# An antibody Fv against a BrnT family toxin from Hyphomicrobium

The starting design is an antibody Fv that sits across the strands and adjoining loops of a BrnT family toxin from Hyphomicrobium. Every structure here is predicted, and every statement about binding is inferred from those structures rather than measured.

Target sequence: MGPAKAATNVVRHGVTFERAKDVFVDQKAIEALDESSSDEERWRILGRSSAGILMVVYTERRGRIRIISARMADKRERKTYLEQE

Starting design: VH: DVQLQESGPSLVKPSQTLSLTCSVTGDSVTSDAWSWIRKFPGNRLEYMGYVSGSGSAYYNPSLKSRISITRDTSKNQYYLDLNSVTTEDTATYYCANAALRYWGQGTLVTVSA VL: DIVLTQSPATLSVTPGNSVSLSCRASQSVSFFLHWYQQKSHESPRLLIKYARVLMSGIPSRFRGRGRGTRFRLSINSVETEDFGMYFCQQKFSRNWTFGGGTKLEIK

Modelled complex:
Amino acid sequence: MGPAKAATNVVRHGVTFERAKDVFVDQKAIEALDESSSDEERWRILGRSSAGILMVVYTERRGRIRIISARMADKRERKTYLEQE
Amino acid sequence: DVQLQESGPSLVKPSQTLSLTCSVTGDSVTSDAWSWIRKFPGNRLEYMGYVSGSGSAYYNPSLKSRISITRDTSKNQYYLDLNSVTTEDTATYYCANAALRYWGQGTLVTVSA
Amino acid sequence: DIVLTQSPATLSVTPGNSVSLSCRASQSVSFFLHWYQQKSHESPRLLIKYARVLMSGIPSRFRGRGRGTRFRLSINSVETEDFGMYFCQQKFSRNWTFGGGTKLEIK
């Protein structure tokens, strides 16, 4: 999680990587494999944060979660998350 | 709700190919990656591999020469083919999504002459 | 391969007592350690993800702890529906592996 990547995500999506981490402790978060073909799995996690329901794309590298992007959930994603309640 | 159901033969002869189908409802096979897991007698679990939504696959290295995991998007199904089976492949086979959150009921496959 | 060693292999307990199950990894898996319950004739059920996060619908008497190589699952005041097998599982490294399991049975 580099400083330049975090700053770019805030500019593009309005969501900080610090708030994106909330999804990993969300009991109701929904995870799916986003794509994998080379040497890593890329995951989507849809979960609640202090900024609302987020869609976060991440991978694991060297024992750490590397957040690739984070954005607010769209209408369909938000509906999916809320229907499980 | 995502639901998964395994189907296929319960008895396979040594040296044959074990072929199983997993039917997925409540989600598209293109929206996640889909796994096969097996449980041997004695309760040992082994992760076998997955096929991604785009059709790429990952296989457990111990099975790599014998295993194929594929999917059919029009039927919303994915498949396990395990070649050249022996009695040591006798197990309960489960389908599951990549996060291992949703599981099928499991199907016992016995490999016996 | 990352080997997950679960202990004890069998744990006998009277309902109402508390238990703790151990999972030890042969190398660090950070927090990418998950716990599953499997009752007789049922499929595995995800209880705890990322070592500590209890899945929705799982009773609060279950608790996960640990990071790195040493993990524990505790059950406060075991109930009769808790008997069965418990497995830890790592998704830190691609050859994803399960522990050998702990059988929780009535004493």
């Amino acid at each position: 999680m580099g400083p330049a990547k975090a700053a770019t995500n805030v500019v593009r999506h309005g969501v900080t990587f610090e708030r994106a981490k909330d999804v990993f402790v969300d009991q109701k978060a929904i995870e799916a494999l986003d794509e994998s073909s080379s040497d890593e799995e890329r995951w989507r996690i849809l979960g609640r944060s202090s900024a609302g329901i987020l869609m976060v794309v991440y991978t694991e590298r060297r024992g750490r979660i590397r957040i690739i992007s984070a954005r607010m959930a769209d209408k369909r994603e938000r509906k999916t998350y809320l229907e499980q309640e | 709700d995502v639901q998964l159901q395994e189907s296929g033969p319960s008895l396979v002869k040594p040296s044959q190919t074990l072929s199983l189908t997993c039917s997925v409802t409540g989600d598209s096979v293109t929206s996640d990656a889909w796994s096969w897991i097996r449980k041997f007698p004695g309760n040992r679990l082994e992760y076998m591999g997955y096929v991604s939504g785009s059709g790429s696959a990952y296989y457990n290295p111990s099975l790599k020469s014998r295993i194929s995991i594929t999917r059919d998007t029009s039927k919303n199904q994915y498949y396990l083919d395990l070649n050249s089976v022996t009695t040591e492949d006798t197990a309960t086979y489960y389908c599951a999504n990549a996060a291992l959150r949703y599981w099928g009921q499991g199907t016992l496959v016995t490999v016996s002459a | 391969d990352i080997v997950l060693t679960q202990s004890p292999a069998t744990l006998s307990v009277t309902p109402g007592n508390s238990v703790s199950l151990s999972c030890r990894a042969s190398q660090s898996v950070s927090f990418f350690l998950h716990w599953y319950q499997q009752k007789s004739h049922e499929s595995p059920r995800l209880l705890i993800k990322y070592a500590r996060v209890l899945m929705s619908g799982i009773p609060s008497r279950f608790r996960g702890r640990g990071r790195g190589t040493r993990f524990r699952l505790s059950i406060n005041s075991v109930e009769t529906e808790d008997f069965g097998m418990y497995f830890c599982q790592q998704k830190f490294s691609r050859n994803w592996t399960f522990g050998g399991g702990t059988k929780l049975e009535i004493k």

Numbering runs sequentially along each chain and follows no antibody scheme. Binder residues are marked VH or VL, and unmarked residues belong to the target.

The heavy chain gathers around target L33, which meets VH A33, Y50 and A98 and offers a backbone hydrogen bond to VH D32. The light chain lays VL F31 and F32 against target I65, while VL Y50 rests on F24 and hydrogen-bonds to E31 and Y58. In CDR-L3, VL R94 forms a salt bridge with target E41. Each variant is built on the working design, the best so far, and compared with it.

## The light-chain loops and their surroundings

The first variant is VL F31L+K49N+R94P; predicted target binding is greatly diminished. No reliable pose emerges. The changes remove an aromatic ring from target I65, the lysine that bonds to the D26 backbone, and the arginine paired with E41. Proline can replace neither the charge nor the hydrogen bonding of arginine, but any of these losses could be responsible.

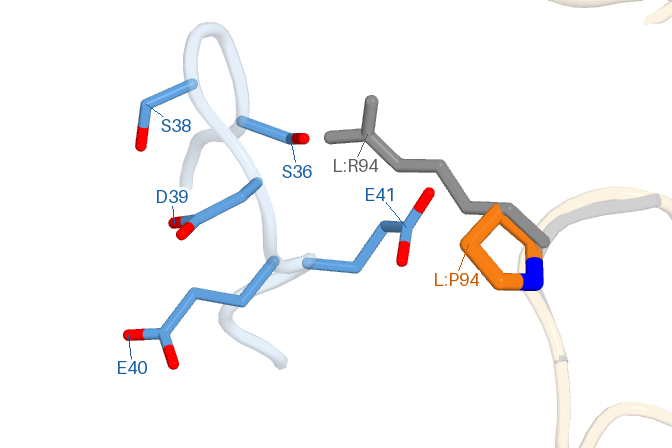
VL R94P laid onto the earlier pose near target S38 and E41, with the old side chain gray, the new one orange and target residues blue. In every panel, a dashed line is a polar contact in that particular model; only those that persist from model to model count as bonds in the text.

VL S30Y+F92L seems to enhance predicted affinity, and the variant becomes the working design. VL Y30 stays against target G63 without the serine's hydrogen bond, and VL L92 keeps E60 but releases G63. Elsewhere, VL K91 comes to rest on target W43. Moving bulk between these loops may improve the fit, although the contacts offer no clear explanation.

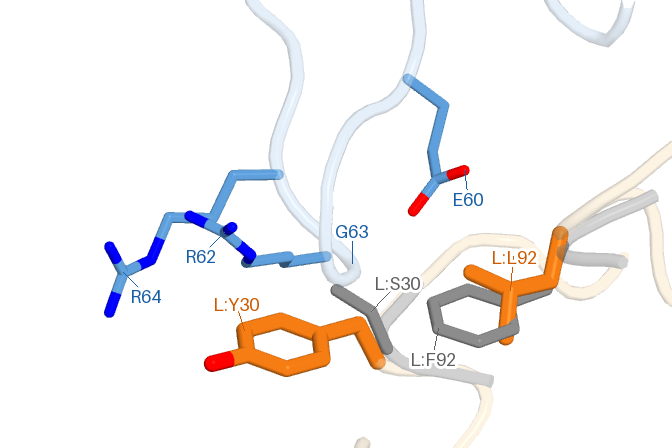
VL S30Y+F92L beside target E60, R62, G63 and R64.

The predicted effect of VH S52T + VL Y50F+W96K on binding is an improvement, and all three changes are carried forward. VL F50 lies against target F24, giving up the tyrosine's hydrogen bonds to E31 and Y58. VL K96 exchanges the tryptophan's contact with W43 for a salt bridge to E41, while VL R94 loses its own. VH T52, like the serine, only grazes L33 and S36. A plain ring on a hydrophobic patch and a cation beside a glutamate are both plausible contributors.

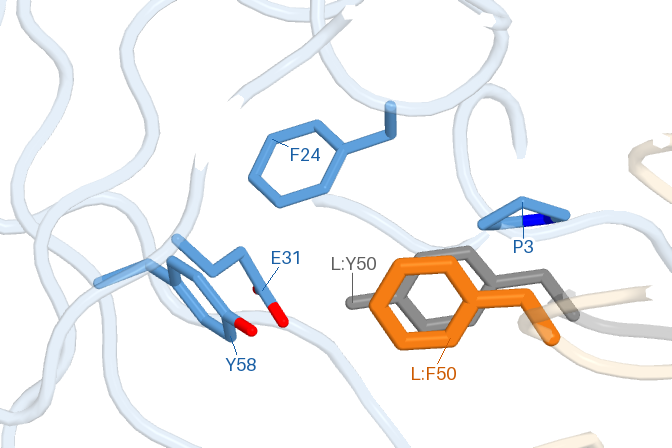
VL Y50F among target F24, E31 and Y58.

With VH A98L + VL R52I+R94H included, the binder is expected to underperform the working design by a wide margin. The complex can no longer be placed with confidence. VH A98 sits against target L33 and W43, where leucine may be too large. Histidine is shorter than VL R94 and mostly uncharged, so it may not reproduce the contacts with E41 and the S37 backbone. VL R52 has no consistent target contact to lose.

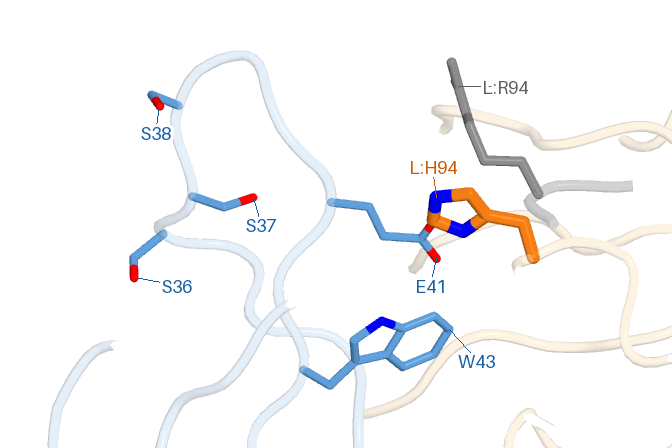
VL R94H near target S37, E41 and W43.

Next comes VL Y30D+F32G; binding to the target rises in the model, and this becomes the working design. VL D30 makes a backbone-to-backbone hydrogen bond with target G63, lies along R64 and I65, and bonds to the I65 backbone. VL G32 retains only a trace of the phenylalanine's contacts. Shedding both rings may let CDR-L1 approach the target's main chain more closely. Across the interface, VH T52 and S54 gain hydrogen bonds to target E35.

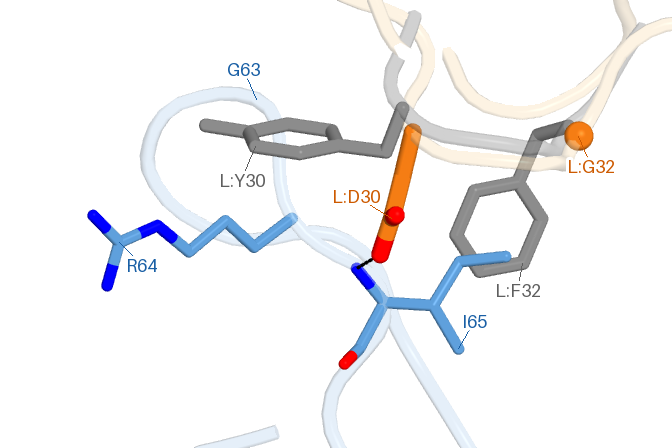
VL Y30D+F32G at target G63, R64 and I65, with the old binder laid onto the new pose.

## The heavy-chain loops, CDR-L1 and CDR-L2

The following variant is VH D32E + VL F50I; predicted binding is sharply diminished. VH E32 still touches target A32 but loses the hydrogen bond to the L33 backbone. VL I50 reaches only F24, whereas phenylalanine also covers I45 and Y58. This suggests that the patch needs the breadth of a ring as well as hydrophobicity, though the two changes cannot be separated.

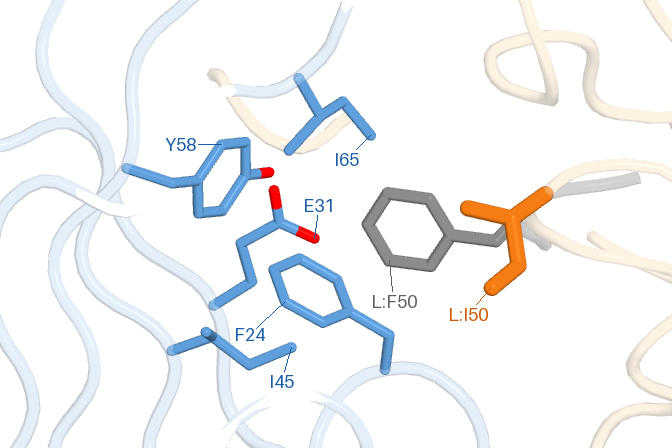
VL F50I facing target F24, I45 and Y58.

VH Y50I+S54V + VL V29F seems to reduce predicted affinity severely. VH I50 scarcely reaches target L33 and cannot hydrogen-bond to E41 as the tyrosine does. VH V54 likewise lacks the hydroxyl that bonds to E35, and the neighbouring VH T52 loses its bond too. VL F29 gains contact with G63, which apparently does not offset the loss of polar partners for these glutamates.

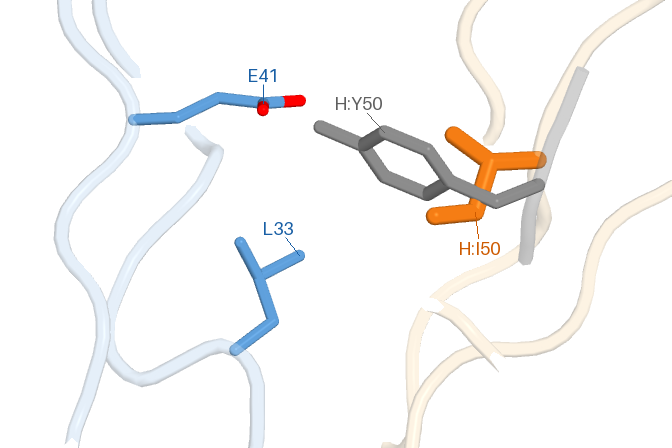
VH Y50I beside target L33 and E41.

The computed effect of VL V29I+S56A on binding is neutral, and the working design stands. VL position 29 skims target G63 with either side chain, and VL A56 brushes Q27 much as serine brushes Q27 and K28. Both positions appear peripheral enough to accept conservative changes.

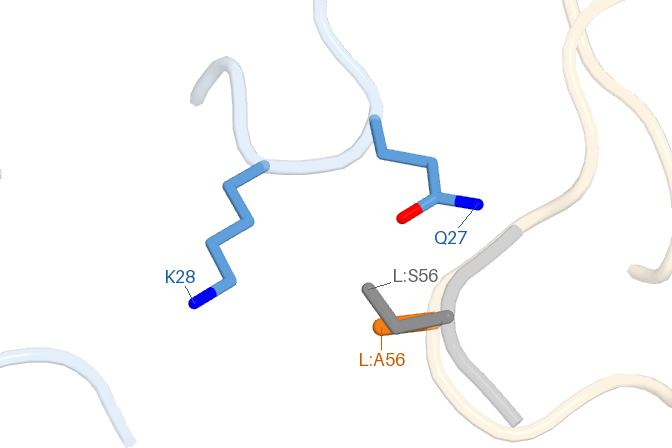
VL S56A near target Q27 and K28.

With VH G53Y+S54H included, the binder is expected to track the working design closely, and neither change is kept. VH Y53 lies against target E35 and hydrogen-bonds to R44 and the L33 backbone, while VH H54 preserves the bond to E35. Meanwhile VH S31 and D32 lose their own bonds to R44 and L33. CDR-H2 seems to take over partners from CDR-H1 with no net gain.

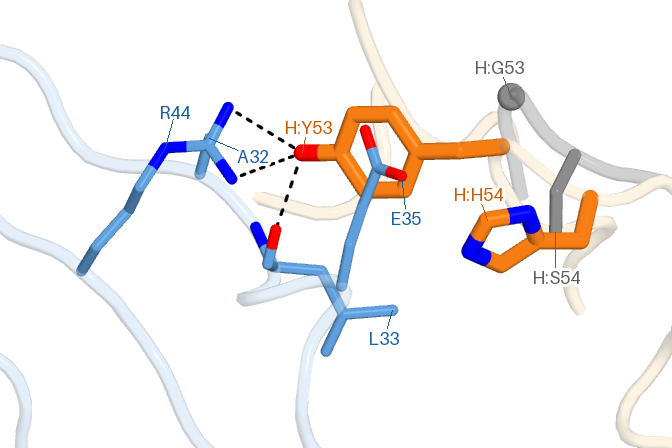
VH G53Y+S54H beside target L33, E35 and R44.

## The hydrophobic patch and the acidic loop

The next combination is VL S28W+F50D+L92H; modelled binding drops steeply. The Fv adopts a different pose, in which none of the new residues holds a steady contact. Gone are the hydrogen bond from VL S28 to the target G63 backbone, the ring over F24, I45 and Y58, and the leucine against E60 and I65. Aspartate is probably a poor match for that hydrophobic patch, but the rearrangement obscures individual effects.

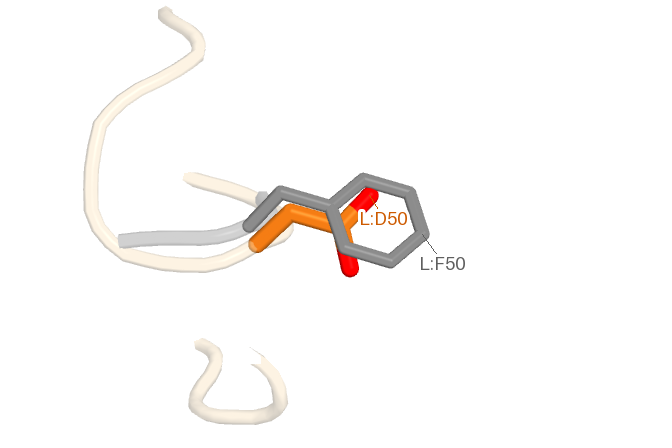
VL F50D, with the old binder laid onto the new pose and no target residue close enough to be drawn.

Another variant is VL K49S+R94Y; predicted target binding is diminished. VL S49 no longer reaches target Q27 or the D26 backbone. VL Y94 lies along E40 and E41 and hydrogen-bonds to the backbone there and at S37, but gives up the salt bridge to E41 that arginine makes in this working design. The added contacts seem not to compensate for removing both long, basic side chains.

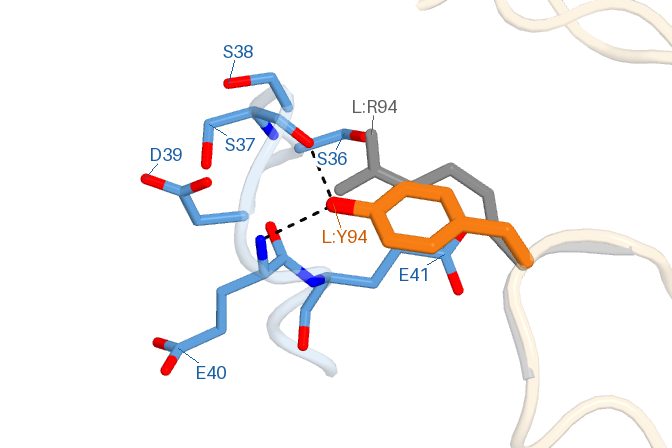
VL R94Y along target S37, E40 and E41.

VL F50E+R94Y seems to weaken predicted affinity drastically, and the model finds no dependable pose. Because the previous variant still docks with VL Y94, suspicion falls on VL E50. It would bring a carboxylate to target F24, I45 and Y58, close to the like charge of E31.

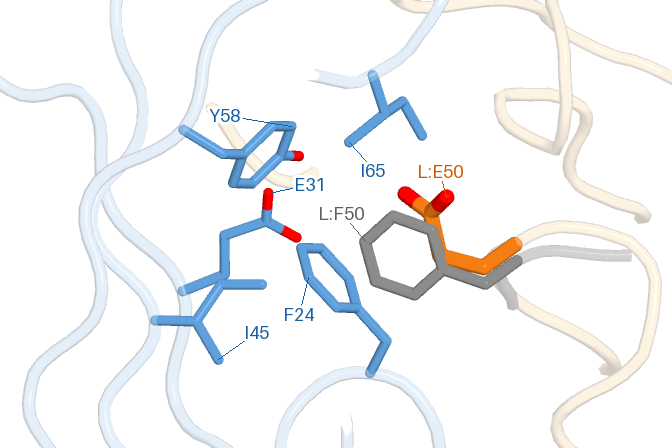
VL F50E laid onto the earlier pose among target F24, E31, I45 and Y58.

The predicted effect of VH D32V+A98K on binding is a large reduction, again with no trustworthy pose. Valine cannot make the aspartate's side-chain hydrogen bond to target L33, and lysine puts a long, charged chain where alanine meets W43. Crowding at VH position 98 would also fit the earlier leucine variant, although neither change there is tested alone.

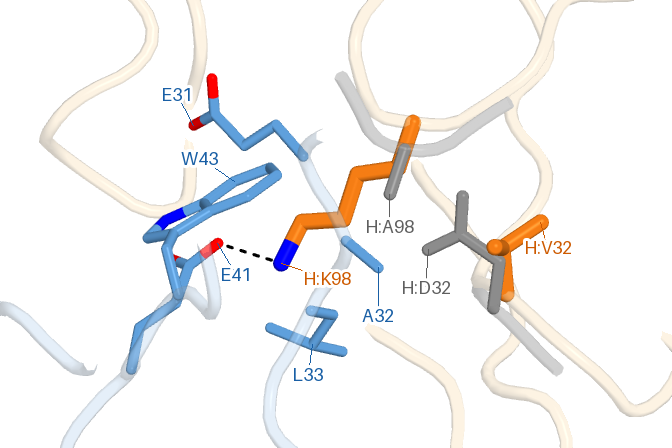
VH D32V+A98K near target A32, L33 and W43.

With VL D30E+F31Q+R94K included, the binder is expected to underperform the working design. VL E30 gains a salt bridge to target R64 but loses the backbone bonds to G63 and I65. VL Q31 abandons the phenylalanine's contacts with M1, F24 and I65. VL K94 bonds to S36 and the S37 backbone and touches E41 without a salt bridge. The heavy chain's bonds to E35 also disappear. Conserving charge is apparently not enough when side-chain shape changes and a hydrophobic contact is lost.

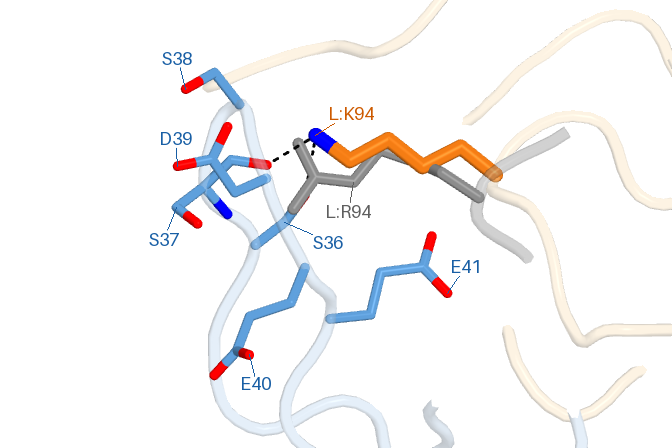
VL R94K near target S36, S37 and E41.

Then comes VH D32N + VL F50Y+K96P; binding falls heavily in the model. VL Y50 recovers its original hydrogen bonds to target E31 and Y58, but no longer packs against I45 or Y58. VL P96 forfeits the salt bridge to E41 and may distort CDR-L3, and VH N32 only grazes A32 and E35. The restored hydrogen bonds do not rescue this combination.

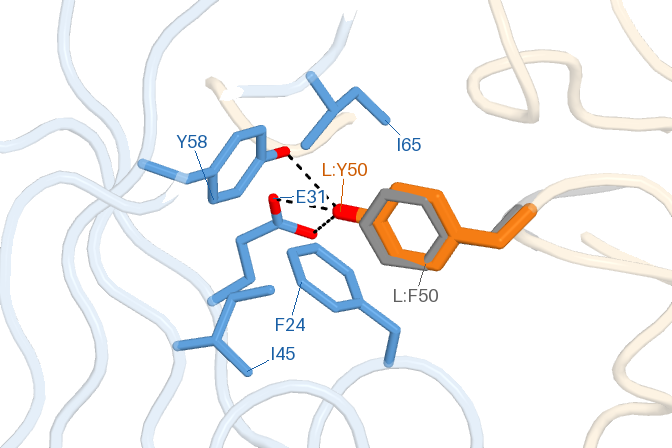
VL F50Y among target F24, E31, I45 and Y58.

A further variant is VH A33T + VL S93H; predicted target binding is preserved, and the working design stands. VH T33 keeps the contact with target L33, and VL H93 trades a glancing contact with E41 for packing and a hydrogen bond at E60. VH S31 and D32 lose their bonds to R44 and L33, so gains and losses may cancel. As with VH G53Y+S54H, losing the VH D32 bond is tolerated, so that loss alone probably does not explain the variants that replace the aspartate.

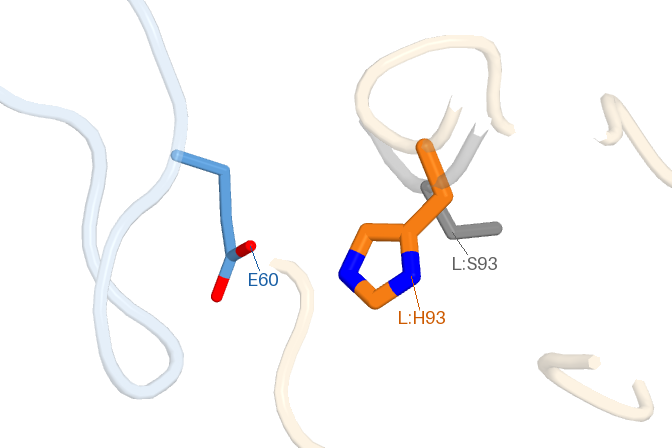
VL S93H beside target E60.

## The assembled interface

The best design overall carries VH S52T + VL S30D+F32G+Y50F+F92L+W96K. It is predicted to bind far better than the starting design, and its interface is modelled with confidence.

Final design: VH: DVQLQESGPSLVKPSQTLSLTCSVTGDSVTSDAWSWIRKFPGNRLEYMGYVTGSGSAYYNPSLKSRISITRDTSKNQYYLDLNSVTTEDTATYYCANAALRYWGQGTLVTVSA VL: DIVLTQSPATLSVTPGNSVSLSCRASQSVDFGLHWYQQKSHESPRLLIKFARVLMSGIPSRFRGRGRGTRFRLSINSVETEDFGMYFCQQKLSRNKTFGGGTKLEIK

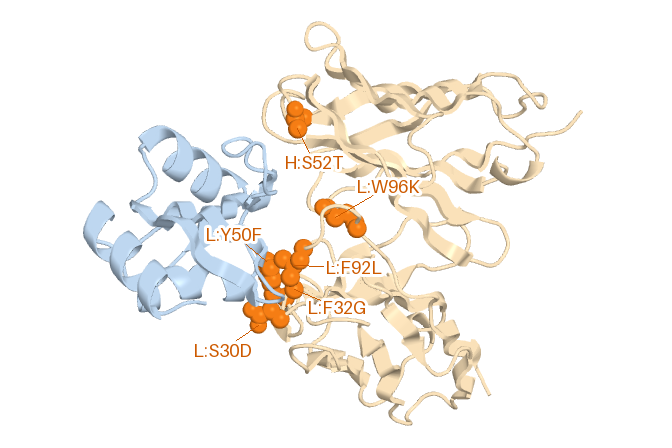
The whole final complex, with the target pale blue, the binder pale orange and the side chains that differ from the start shown as orange spheres.

Because the changes arrive in groups, preferences at single positions remain inferences. The predictions favor phenylalanines at VL 31 and VL 50 over the hydrophobic surface formed by target F24, I45, Y58 and I65. Beside these, they favor a compact CDR-L1, with VL S28 and D30 bonding to the target backbone at G63 and I65, glycine at VL 32, and VL L92 nearby against E60 and I65.

The target's glutamates are best met by basic or hydrogen-bonding side chains: VL R94, VL K96 and VH Y50 at E41, VL K91 at E31, and VH T52 and S54 at E35. The predictions also favor keeping VL K49 at the D26 backbone, VH D32 beside A32 and L33, and a small VH A98 against W43.

They disfavor acidic or aliphatic residues at VL 50, bulk at VH 98, proline in CDR-L3, and every tested replacement for VL R94 or VH D32. Conservative changes at VL 29, VL 56 and VH 33 appear tolerated, as do larger polar residues at VH 53, VH 54 and VL 93, though their added contacts bring no predicted gain.